Substitutions in an antibody Fv against an ABM domain-containing protein

The target is an ABM domain-containing protein from a Chloroflexota bacterium.

Target sequence: MTQPTAPVLLLTAWHLPRVRSMPRAFWLARRLDRDGRAAPGCVRMHRWISRRSVLLTSWWESRDAALAWRASSTFRELDERLRAIDGVEARVELRGGEDAES

Starting Fv, with VH and VL each numbered sequentially: VH: QVQLVQSGAEVKKPGASVKVSCKASGYTFTSYYINWVRQAPGQGLEWMGWINPDSGNKNYAQKVQGRVTMTADTSTSTAYMDLRSLRSDDTAVYYCARSGLVYSGSDYEDMDVWGQGTTVTVSS VL: DIVMTQTPLSLSVTPGQPASISCKSSQSLYEGGLYAYLYWYLQKPGQPPQLLIYEVSKRFSGVPDRFSGSGSGTDFTLKISRVEAEDVGIYYCMQDLDTPLTFGQGTKVEIK

Here is the predicted structure of the unmutated complex.
Amino acid sequence: MTQPTAPVLLLTAWHLPRVRSMPRAFWLARRLDRDGRAAPGCVRMHRWISRRSVLLTSWWESRDAALAWRASSTFRELDERLRAIDGVEARVELRGGEDAES
Amino acid sequence: QVQLVQSGAEVKKPGASVKVSCKASGYTFTSYYINWVRQAPGQGLEWMGWINPDSGNKNYAQKVQGRVTMTADTSTSTAYMDLRSLRSDDTAVYYCARSGLVYSGSDYEDMDVWGQGTTVTVSS
Amino acid sequence: DIVMTQTPLSLSVTPGQPASISCKSSQSLYEGGLYAYLYWYLQKPGQPPQLLIYEVSKRFSGVPDRFSGSGSGTDFTLKISRVEAEDVGIYYCMQDLDTPLTFGQGTKVEIK
């Protein structure tokens, strides 16, 4: 049985209506980044900052690892606080990691 | 009152291990990371790593990678730092310090509460 | 690793006079040009460090207003407008932009 070796990409993005809300988003996203890098199965994580957006890009050994991180209490608590910022728009995408085996 | 209370001083020989405890009270233990910071005699502060007590996720400084294990017991609100294969240059005061995972309000404070320190002396 | 460089390493001050401590980082500590992860701690003799200043310029609860922080980019300053005997100790800047968390070498402040 062959095993897939391609990393799974998890994209998490928050867009804020106001620049003045960005320091709160930066702090929360920094915590997500730092904790996520230490999570089981994380290969790499990087946060990207634009004027009014934060993007977390992360690569995982498997789809199960990425989903476990997303379901963790740490992720949920920090994401909830990010989503509580007035007017924030949030998006989560999971790409790749589908097995080549049938 | 928020407190971090550490275990007592240790004297060890090279090659031994030490396990320092850090008991938290007065706050929600799982809402804060625990950092470990050490200070060799007459030297500055050196960050060793941190642990998320809720998830068990942790990150270690490169200098101690492979020799340190950080753990947390949420039932007793106690964090532990276990340093193995001790060397004379591990002689230091070891501190625990909390960093907020999620605060109410907009606080962006960091390492706002420290333990009293645990002196570890490594000598032959 | 982000290197934090403090100057001076030692400072002897007449009581009631001002003191100023510089901290320089090897890279900008700001995200988006808006928020910096720069902190100041005081370690009094025989005590653990205590938080004085967070986010460059914000005083922690209970810290007297004679302490102030400022800076931008890579250059940061802690000022004590009138040094008192209780201010004796070693002052550290610290960054938490990225791991490993790193401290400056410390600045020892003494009363002469």
């Amino acid at each position: 049985m062959t095993q897939p070796t391609a990393p799974v990409l998890l994209l998490t993005a928050w867009h804020l209506p106001r620049v003045r809300s960005m320091p709160r988003a930066f702090w929360l996203a920094r915590r997500l980044d730092r904790d996520g890098r230490a999570a089981p199965g994380c290969v790499r994580m990087h946060r990207w900052i634009s004027r009014r957006s934060v993007l977390l890009t992360s690569w995982w050994e498997s789809r199960d690892a990425a989903l476990a991180w997303r379901a963790s209490s740490t992720f949920r608590e920090l994401d909830e606080r990010l989503r509580a910022i007035d007017g924030v728009e949030a998006r989560v995408e999971l790409r790749g990691g589908e097995d080549a085996e049938s | 009152q928020v407190q971090l209370v550490q275990s007592g001083a240790e004297v060890k020989k090279p090659g031994a291990s030490v396990k320092v405890s850090c008991k938290a009270s007065g706050y929600t233990f799982t809402s804060y990371y625990i950092n470990w910071v050490r200070q060799a005699p007459g030297q500055g502060l050196e960050w060793m790593g941190w642990i998320n007590p809720d998830s068990g996720n942790k990150n270690y400084a490169q200098k101690v990678q492979g020799r340190v294990t950080m753990t947390a017991d949420t039932s007793t609100s106690t964090a532990y730092m276990d340093l193995r294969s001790l060397r004379s240059d591990d002689t230091a005061v070891y501190y625990c310090a909390r960093s907020g995972l999620v605060y109410s309000g907009s606080d962006y404070e960091d390492m706002d509460v420290w333990g009293q320190g645990t002196t570890v002396t490594v000598s032959s | 690793d982000i290197v934090m460089t403090q100057t001076p390493l030692s400072l002897s001050v007449t009581p009631g006079q001002p003191a100023s401590i510089s901290c320089k980082s090897s890279q900008s500590l700001y995200e988006g040009g808006l928020y910096a992860y720069l902190y100041w701690y005081l370690q009094k003799p025989g005590q653990p460090p205590q938080l004085l200043i967070y986010e460059v310029s914000k005083r922690f609860s209970g810290v007297p207003d004679r302490f102030s922080g400022s800076g931008s980019g890579t250059d940061f300053t802690l000022k004590i407008s009138r040094v008192e005997a209780e201010d004796v100790g070693i002052y550290y800047c610290m960054q938490d932009l990225d791991t490993p968390l790193t401290f400056g070498q410390g600045t020892k402040v003494e009363i002469k």

All structures here are computed, and every effect on binding is a prediction drawn from them, not a measurement.

Step 1. VH S55A in CDR-H2 is combined with VL L34T in CDR-L1. VH Ser55 only grazes target Asp35 and Thr74, while VL Leu34 rests against target Val19, Met22 and Phe26. Binding after these substitutions is predicted to be far weaker, and the starting design remains the parent. No reliable complex emerges. The shorter, more polar threonine probably covers that hydrophobic patch poorly, although the alanine could also contribute.

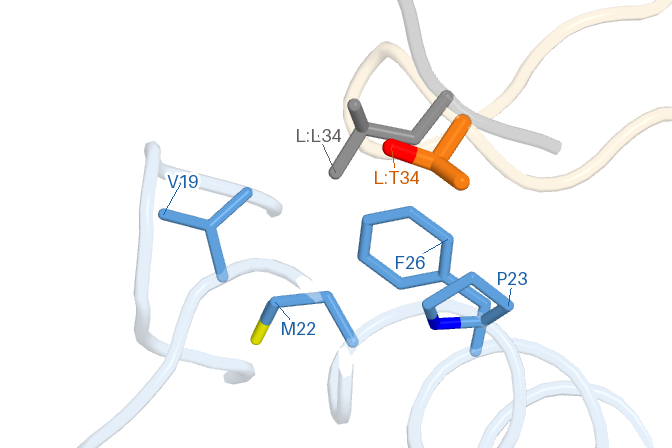
VL L34T laid onto the parent's pose, with the old side chain gray, the new one orange, and target Val19, Met22, Pro23 and Phe26 blue. These views use one predicted model apiece and draw its polar contacts as dashes; the description keeps to bonds found in a majority of the models.

Step 2. VH N52D in CDR-H2 comes with VL Y39P in CDR-L1. VH Asn52 hydrogen-bonds to target Asp35 and Thr74, and VL Tyr39 brushes target Arg30. The predicted consequence for complex formation is a large loss, with no dependable pose. Aspartate would replace a hydrogen-bond donor with a negative charge beside target Asp35, and proline could distort the VL backbone. Either might be enough.

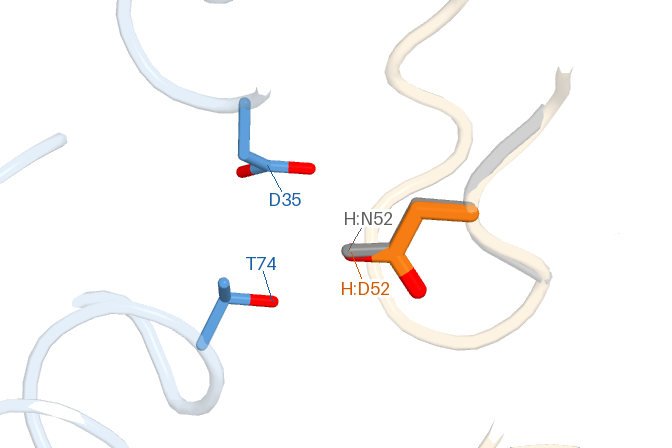
VH N52D placed on the parent's pose, near target Asp35 and Thr74.

Step 3. VH N57V changes a CDR-H2 asparagine that hydrogen-bonds to target Asp35 and lies against target Ala38 and Ala39. After this substitution, the binder is expected to hold the target far more loosely than the parent does. Its placement becomes uncertain. Valine suits alanine neighbours but has no side-chain donor for the carboxylate, which suggests that the polar contact matters here.

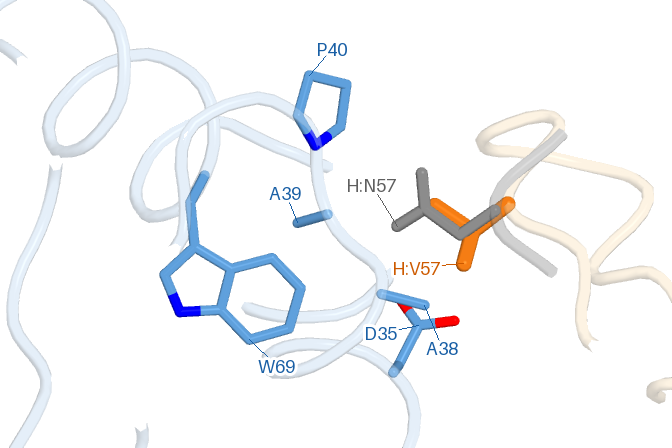
VH N57V with target Asp35, Ala38, Ala39, Pro40 and Trp69.

Step 4. VL D98Y replaces a CDR-L3 aspartate that makes only glancing contact with target Arg34 and Arg37. Predicted binding is far weaker, and the model cannot settle on a complex. Such light contacts do not explain so large an effect, though losing a negative charge near arginines, or adding a bulky ring, may play a part.

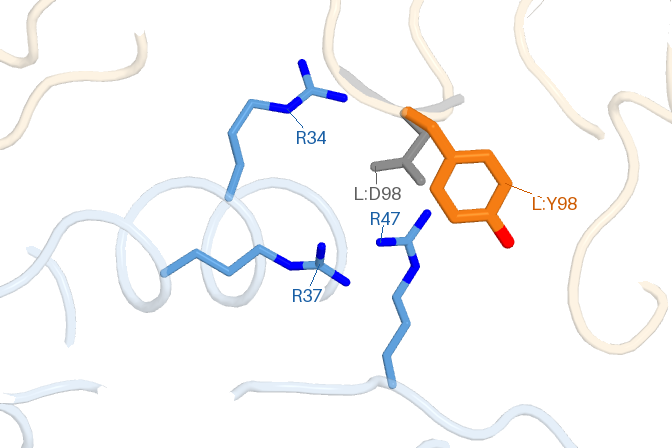
VL D98Y overlaid on the parent's pose, beside target Arg34, Arg37 and Arg47.

Step 5. VH Y108K alters a CDR-H3 tyrosine that leans on target Arg24 and Trp27 and hydrogen-bonds to the backbone of that arginine. The computed result is a large loss in complex formation, leaving no trustworthy pose. Lysine gives up the flat ring and its hydroxyl and brings positive charge to an arginine-rich helix, so both shape and charge probably count against it.

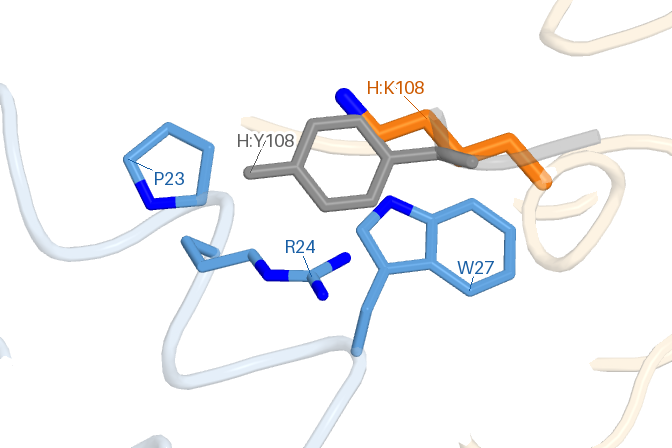
VH Y108K with target Pro23, Arg24 and Trp27.

Step 6. VL D96F changes a CDR-L3 aspartate that forms salt bridges with target Arg30, Arg31 and Arg34, while its backbone hydrogen-bonds to target Arg30 and Arg34. The variant is predicted to grip the target far less tightly than the parent, and its docking is unresolved. Phenylalanine cannot balance this cluster of positive charges, and its bulk may also displace the backbone contacts.

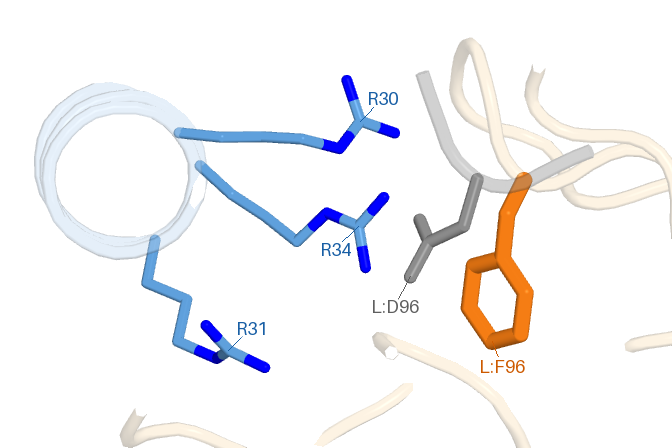
VL D96F among target Arg30, Arg31 and Arg34.

Step 7. VL Y35D replaces a CDR-L1 tyrosine that nestles against target Pro23, Phe26 and Trp27. Modelled binding is far weaker, without a credible arrangement of the partners. A small, charged side chain would cover little of these rings and be costly to bury. Acidity seems a poor fit for this part of the helix, despite the arginines nearby.

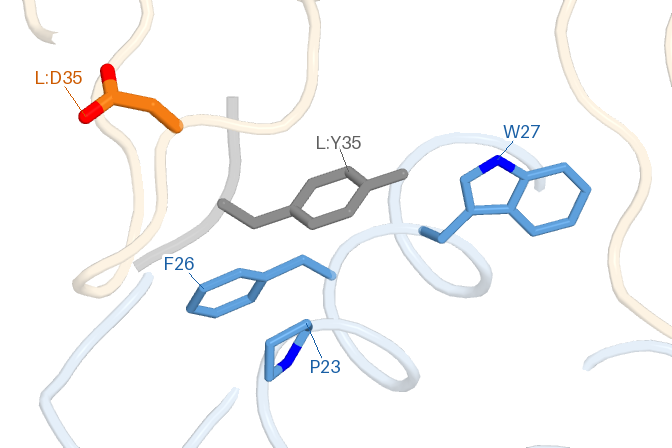
VL Y35D superimposed on the parent's pose, with target Pro23, Phe26 and Trp27.

Step 8. VH S104D changes a CDR-H3 serine that has no lasting contact with the target. The prediction shows essentially no difference in complex formation, so the parent is kept. The aspartate just reaches target Arg81. VH Tyr103 gains packing against target Arg24 and Leu28, while VH Leu101 loses its packing against target Thr74. The new charge is probably too peripheral to matter much.

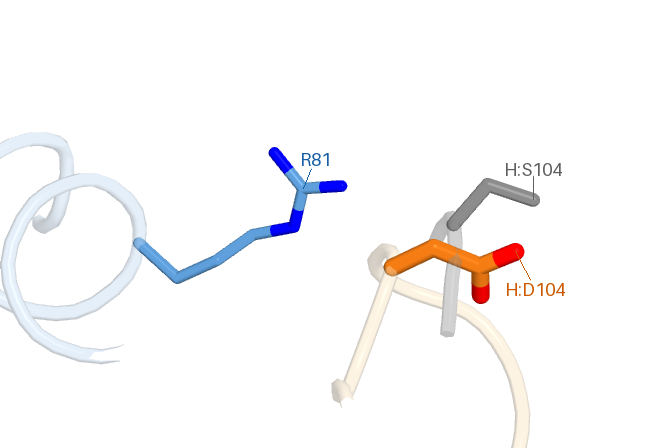
VH S104D and target Arg81.

Step 9. VL E31H replaces a CDR-L1 glutamate that lies along target Phe26 and forms a salt bridge with target Arg47, on a strand. The binder is now expected to hold on far more loosely than the parent, and no convincing pose is found. Histidine is mostly neutral and has a shorter reach, so loss of the salt bridge is the likely cause.

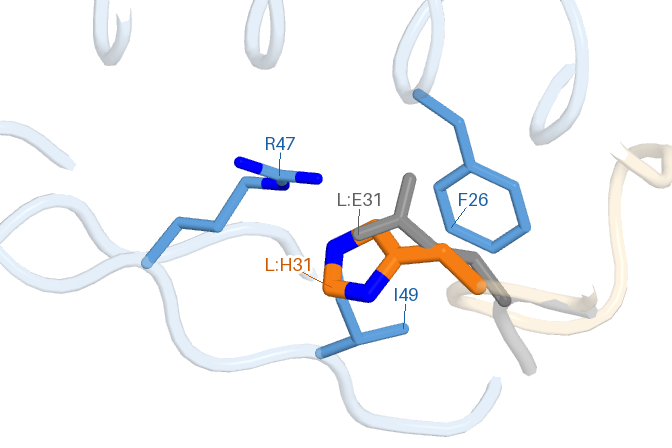
VL E31H set on the parent's pose, near target Phe26, Arg47 and Ile49.

Step 10. VH N52S returns to the asparagine that hydrogen-bonds to target Asp35 and Thr74. Binding after this substitution is predicted to be far weaker, and the complex is poorly defined. Serine is polar but probably too short to bridge those partners. With no accompanying substitution and no added charge, this result suggests that the amide's reach and geometry matter.

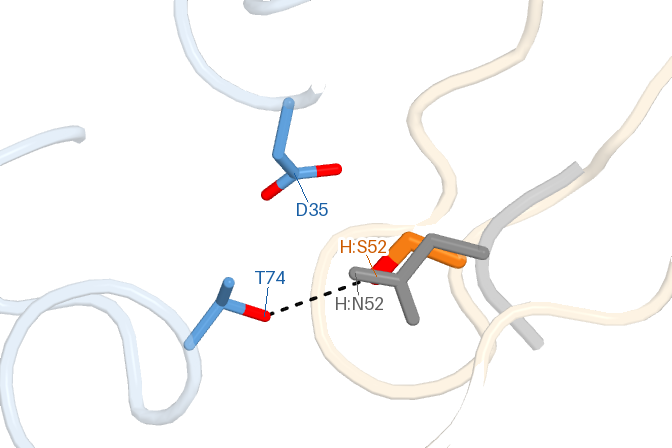
VH N52S with target Asp35 and Thr74.

Step 11. VH Y103L changes a CDR-H3 tyrosine that sits against target Trp27. The predicted effect on complex formation is a gain, and this variant becomes the parent. Leucine keeps that contact and also packs against target Arg24, and its backbone hydrogen-bonds to target Arg81. VH Leu101 no longer packs against target Thr74. The smaller hydrophobic side chain may let the loop seat itself better between the target's helices.

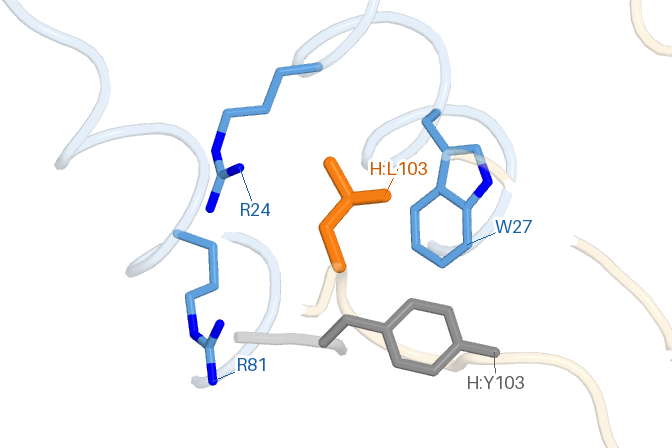
VH Y103L with target Arg24, Trp27 and Arg81.

Step 12. VH E109Y in CDR-H3 is paired with VL L34F. VH Glu109 skims target Trp27, and in this parent VL Leu34 contacts target Val19 and Phe26. The variant is predicted to hold the target more loosely than the parent, and it is set aside. The tyrosine only grazes target Arg31, while the phenylalanine extends the packing to target Pro23. Elsewhere, VH Tyr108 gains a hydrogen bond to target Arg24, VH Asp110 a salt bridge to target Arg30, and VL Leu97 a backbone hydrogen bond to target Arg47. The backbone of VL Asp96 loses its bond to target Arg34. These mostly added contacts do not explain the decline, although removing an acid near so basic a surface might contribute.

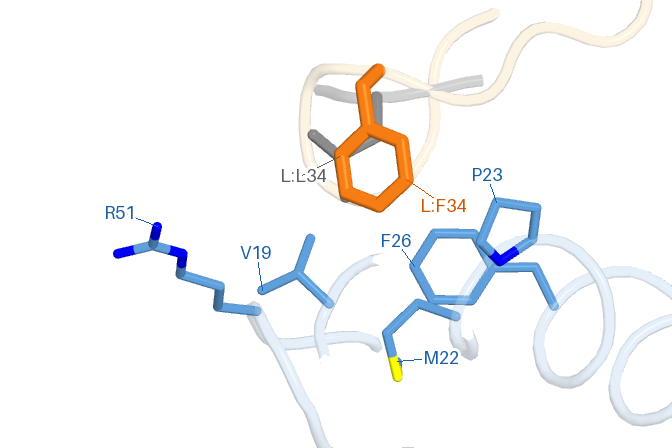
VL L34F with target Val19, Met22, Pro23, Phe26 and Arg51.

Step 13. VH S99N in CDR-H3 accompanies VL L97V in CDR-L3. VH Ser99 lightly touches target Arg31, and VL Leu97 is at the fringe of target Arg30, Arg34 and Arg47. Computed binding is far weaker, with no reliable pose. The old contacts offer little explanation, and either substitution might disturb the shape of its loop.

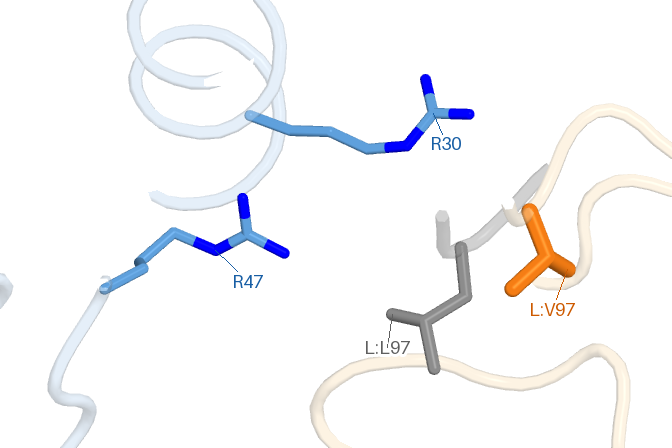
VL L97V beside target Arg30 and Arg47.

Step 14. VH N57D is combined with VL Y37N in CDR-L1. VH Asn57 hydrogen-bonds to target Asp35 and contacts target Ala38, while VL Tyr37 lies against target Arg30. The modelled consequence is a large loss in complex formation, and the binder's position is left in doubt. Like valine in step 3, aspartate offers no donor to target Asp35, and it should also repel it. The loss of the tyrosine ring could matter too.

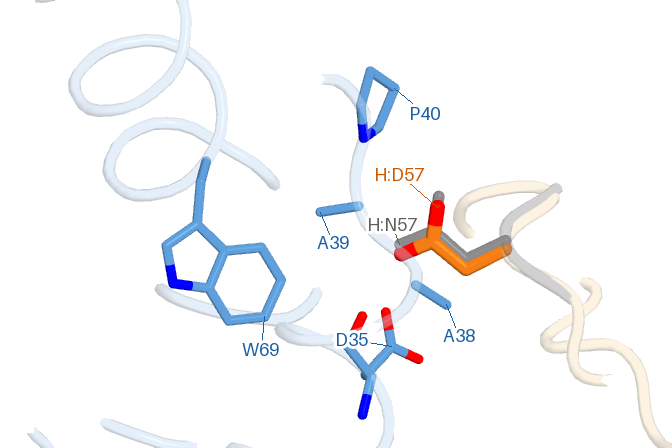
VH N57D laid over the parent's pose, with target Asp35, Ala38, Ala39, Pro40 and Trp69.

Step 15. VH D110N changes a CDR-H3 aspartate that forms a salt bridge with target Arg31. Afterwards the binder is expected to hold the target far less firmly than the parent, and no well-supported complex appears. Asparagine is nearly the same size, which points to the negative charge as the important feature.

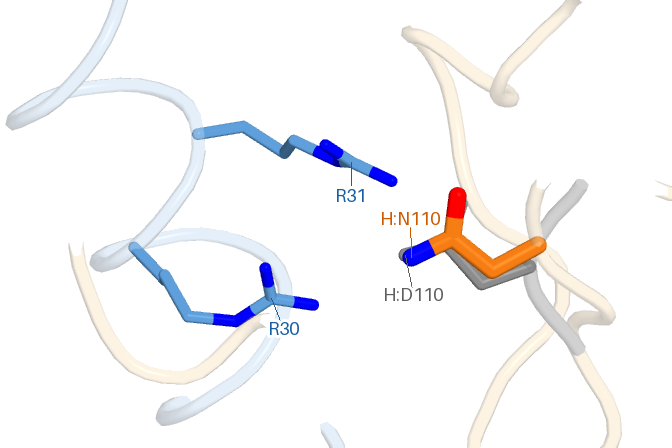
VH D110N near target Arg30 and Arg31.

Step 16. VL L34F is paired with VL T99D in CDR-L3. VL Leu34 contacts target Val19 and Phe26, and VL Thr99 rests on target Arg34. Binding after these substitutions is predicted to be far stronger, and both pass into the new parent. The phenylalanine spans target Val19, Met22, Pro23 and Phe26, and the aspartate forms salt bridges with target Arg30 and Arg34. VH Tyr33 gains packing against target Arg34 and Asp35. The backbone of VL Leu97 gains a hydrogen bond to target Arg30, while that of VL Asp96 loses its bond to target Arg34. Fuller hydrophobic coverage and better charge pairing are both plausible reasons. Neither substitution is tested alone, and step 12 shows that the phenylalanine does not guarantee a gain.

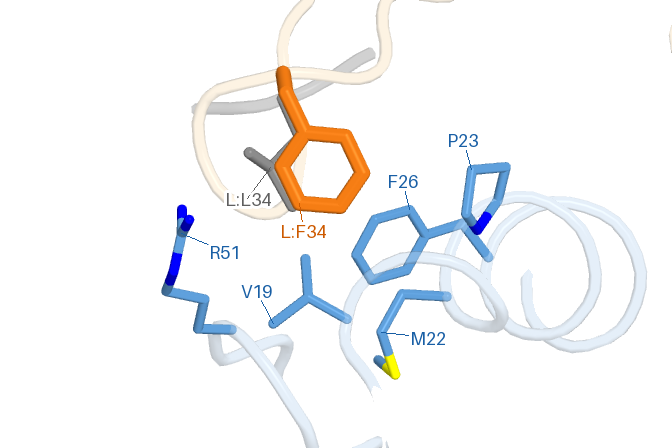
VL L34F alongside target Val19, Met22, Pro23, Phe26 and Arg51.

Step 17. VH L101A and VH Y108I both lie in CDR-H3. VH Leu101 loosely borders target Trp27, Arg31, Asp35, Thr74 and Leu78. VH Tyr108 packs against target Pro23, Arg24 and Trp27 and hydrogen-bonds to the backbone of that arginine. The predicted result is a loss in complex formation, so the parent stands. Alanine just brushes target Arg31 and Leu78, and isoleucine retains only target Trp27, although the backbone of VH Leu103 gains a hydrogen bond to target Arg81. As in step 5, losing the tyrosine's ring and hydroxyl probably hurts, but the alanine may share the blame.

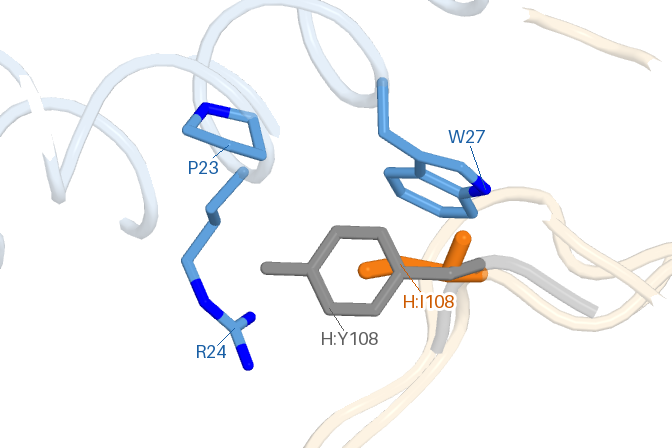
VH Y108I with target Pro23, Arg24 and Trp27.

The best design overall comes from step 16 and carries VH Y103L, VL L34F and VL T99D. It has a confidently modelled interface and is predicted to bind far better than the starting Fv.

Final sequence: VH: QVQLVQSGAEVKKPGASVKVSCKASGYTFTSYYINWVRQAPGQGLEWMGWINPDSGNKNYAQKVQGRVTMTADTSTSTAYMDLRSLRSDDTAVYYCARSGLVLSGSDYEDMDVWGQGTTVTVSS VL: DIVMTQTPLSLSVTPGQPASISCKSSQSLYEGGFYAYLYWYLQKPGQPPQLLIYEVSKRFSGVPDRFSGSGSGTDFTLKISRVEAEDVGIYYCMQDLDDPLTFGQGTKVEIK

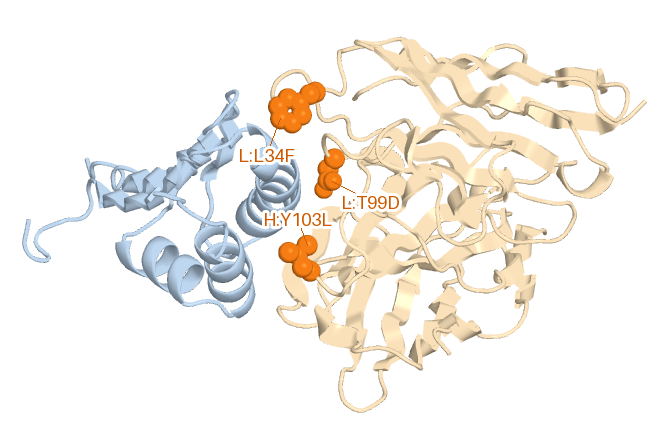
The whole final complex, with the target pale blue, the binder pale orange, and side chains that differ from the start as orange spheres.

The predictions favor acids facing the target's arginines. VL Asp96 and Asp99 engage the cluster of target Arg30, Arg31 and Arg34, and VL Glu31 pairs with target Arg47. VH Asp110 and VL Asp98 are also worth keeping, although the former's salt bridge is not evident in the final model and the latter sits near the like-charged target Asp33.

Target Asp35 calls for neutral hydrogen-bond donors, supplied by VH Tyr33, Asn52 and Asn57. The nonpolar surface from target Val19 to Trp27 is best served by broad hydrophobic side chains: phenylalanine at VL 34, tyrosine at VL 35 and VH 108, and leucine in preference to tyrosine at VH 103. The predictions argue against removing the arginine-facing acids, replacing the asparagines around target Asp35, and swapping the rings on the nonpolar surface for charged or smaller side chains.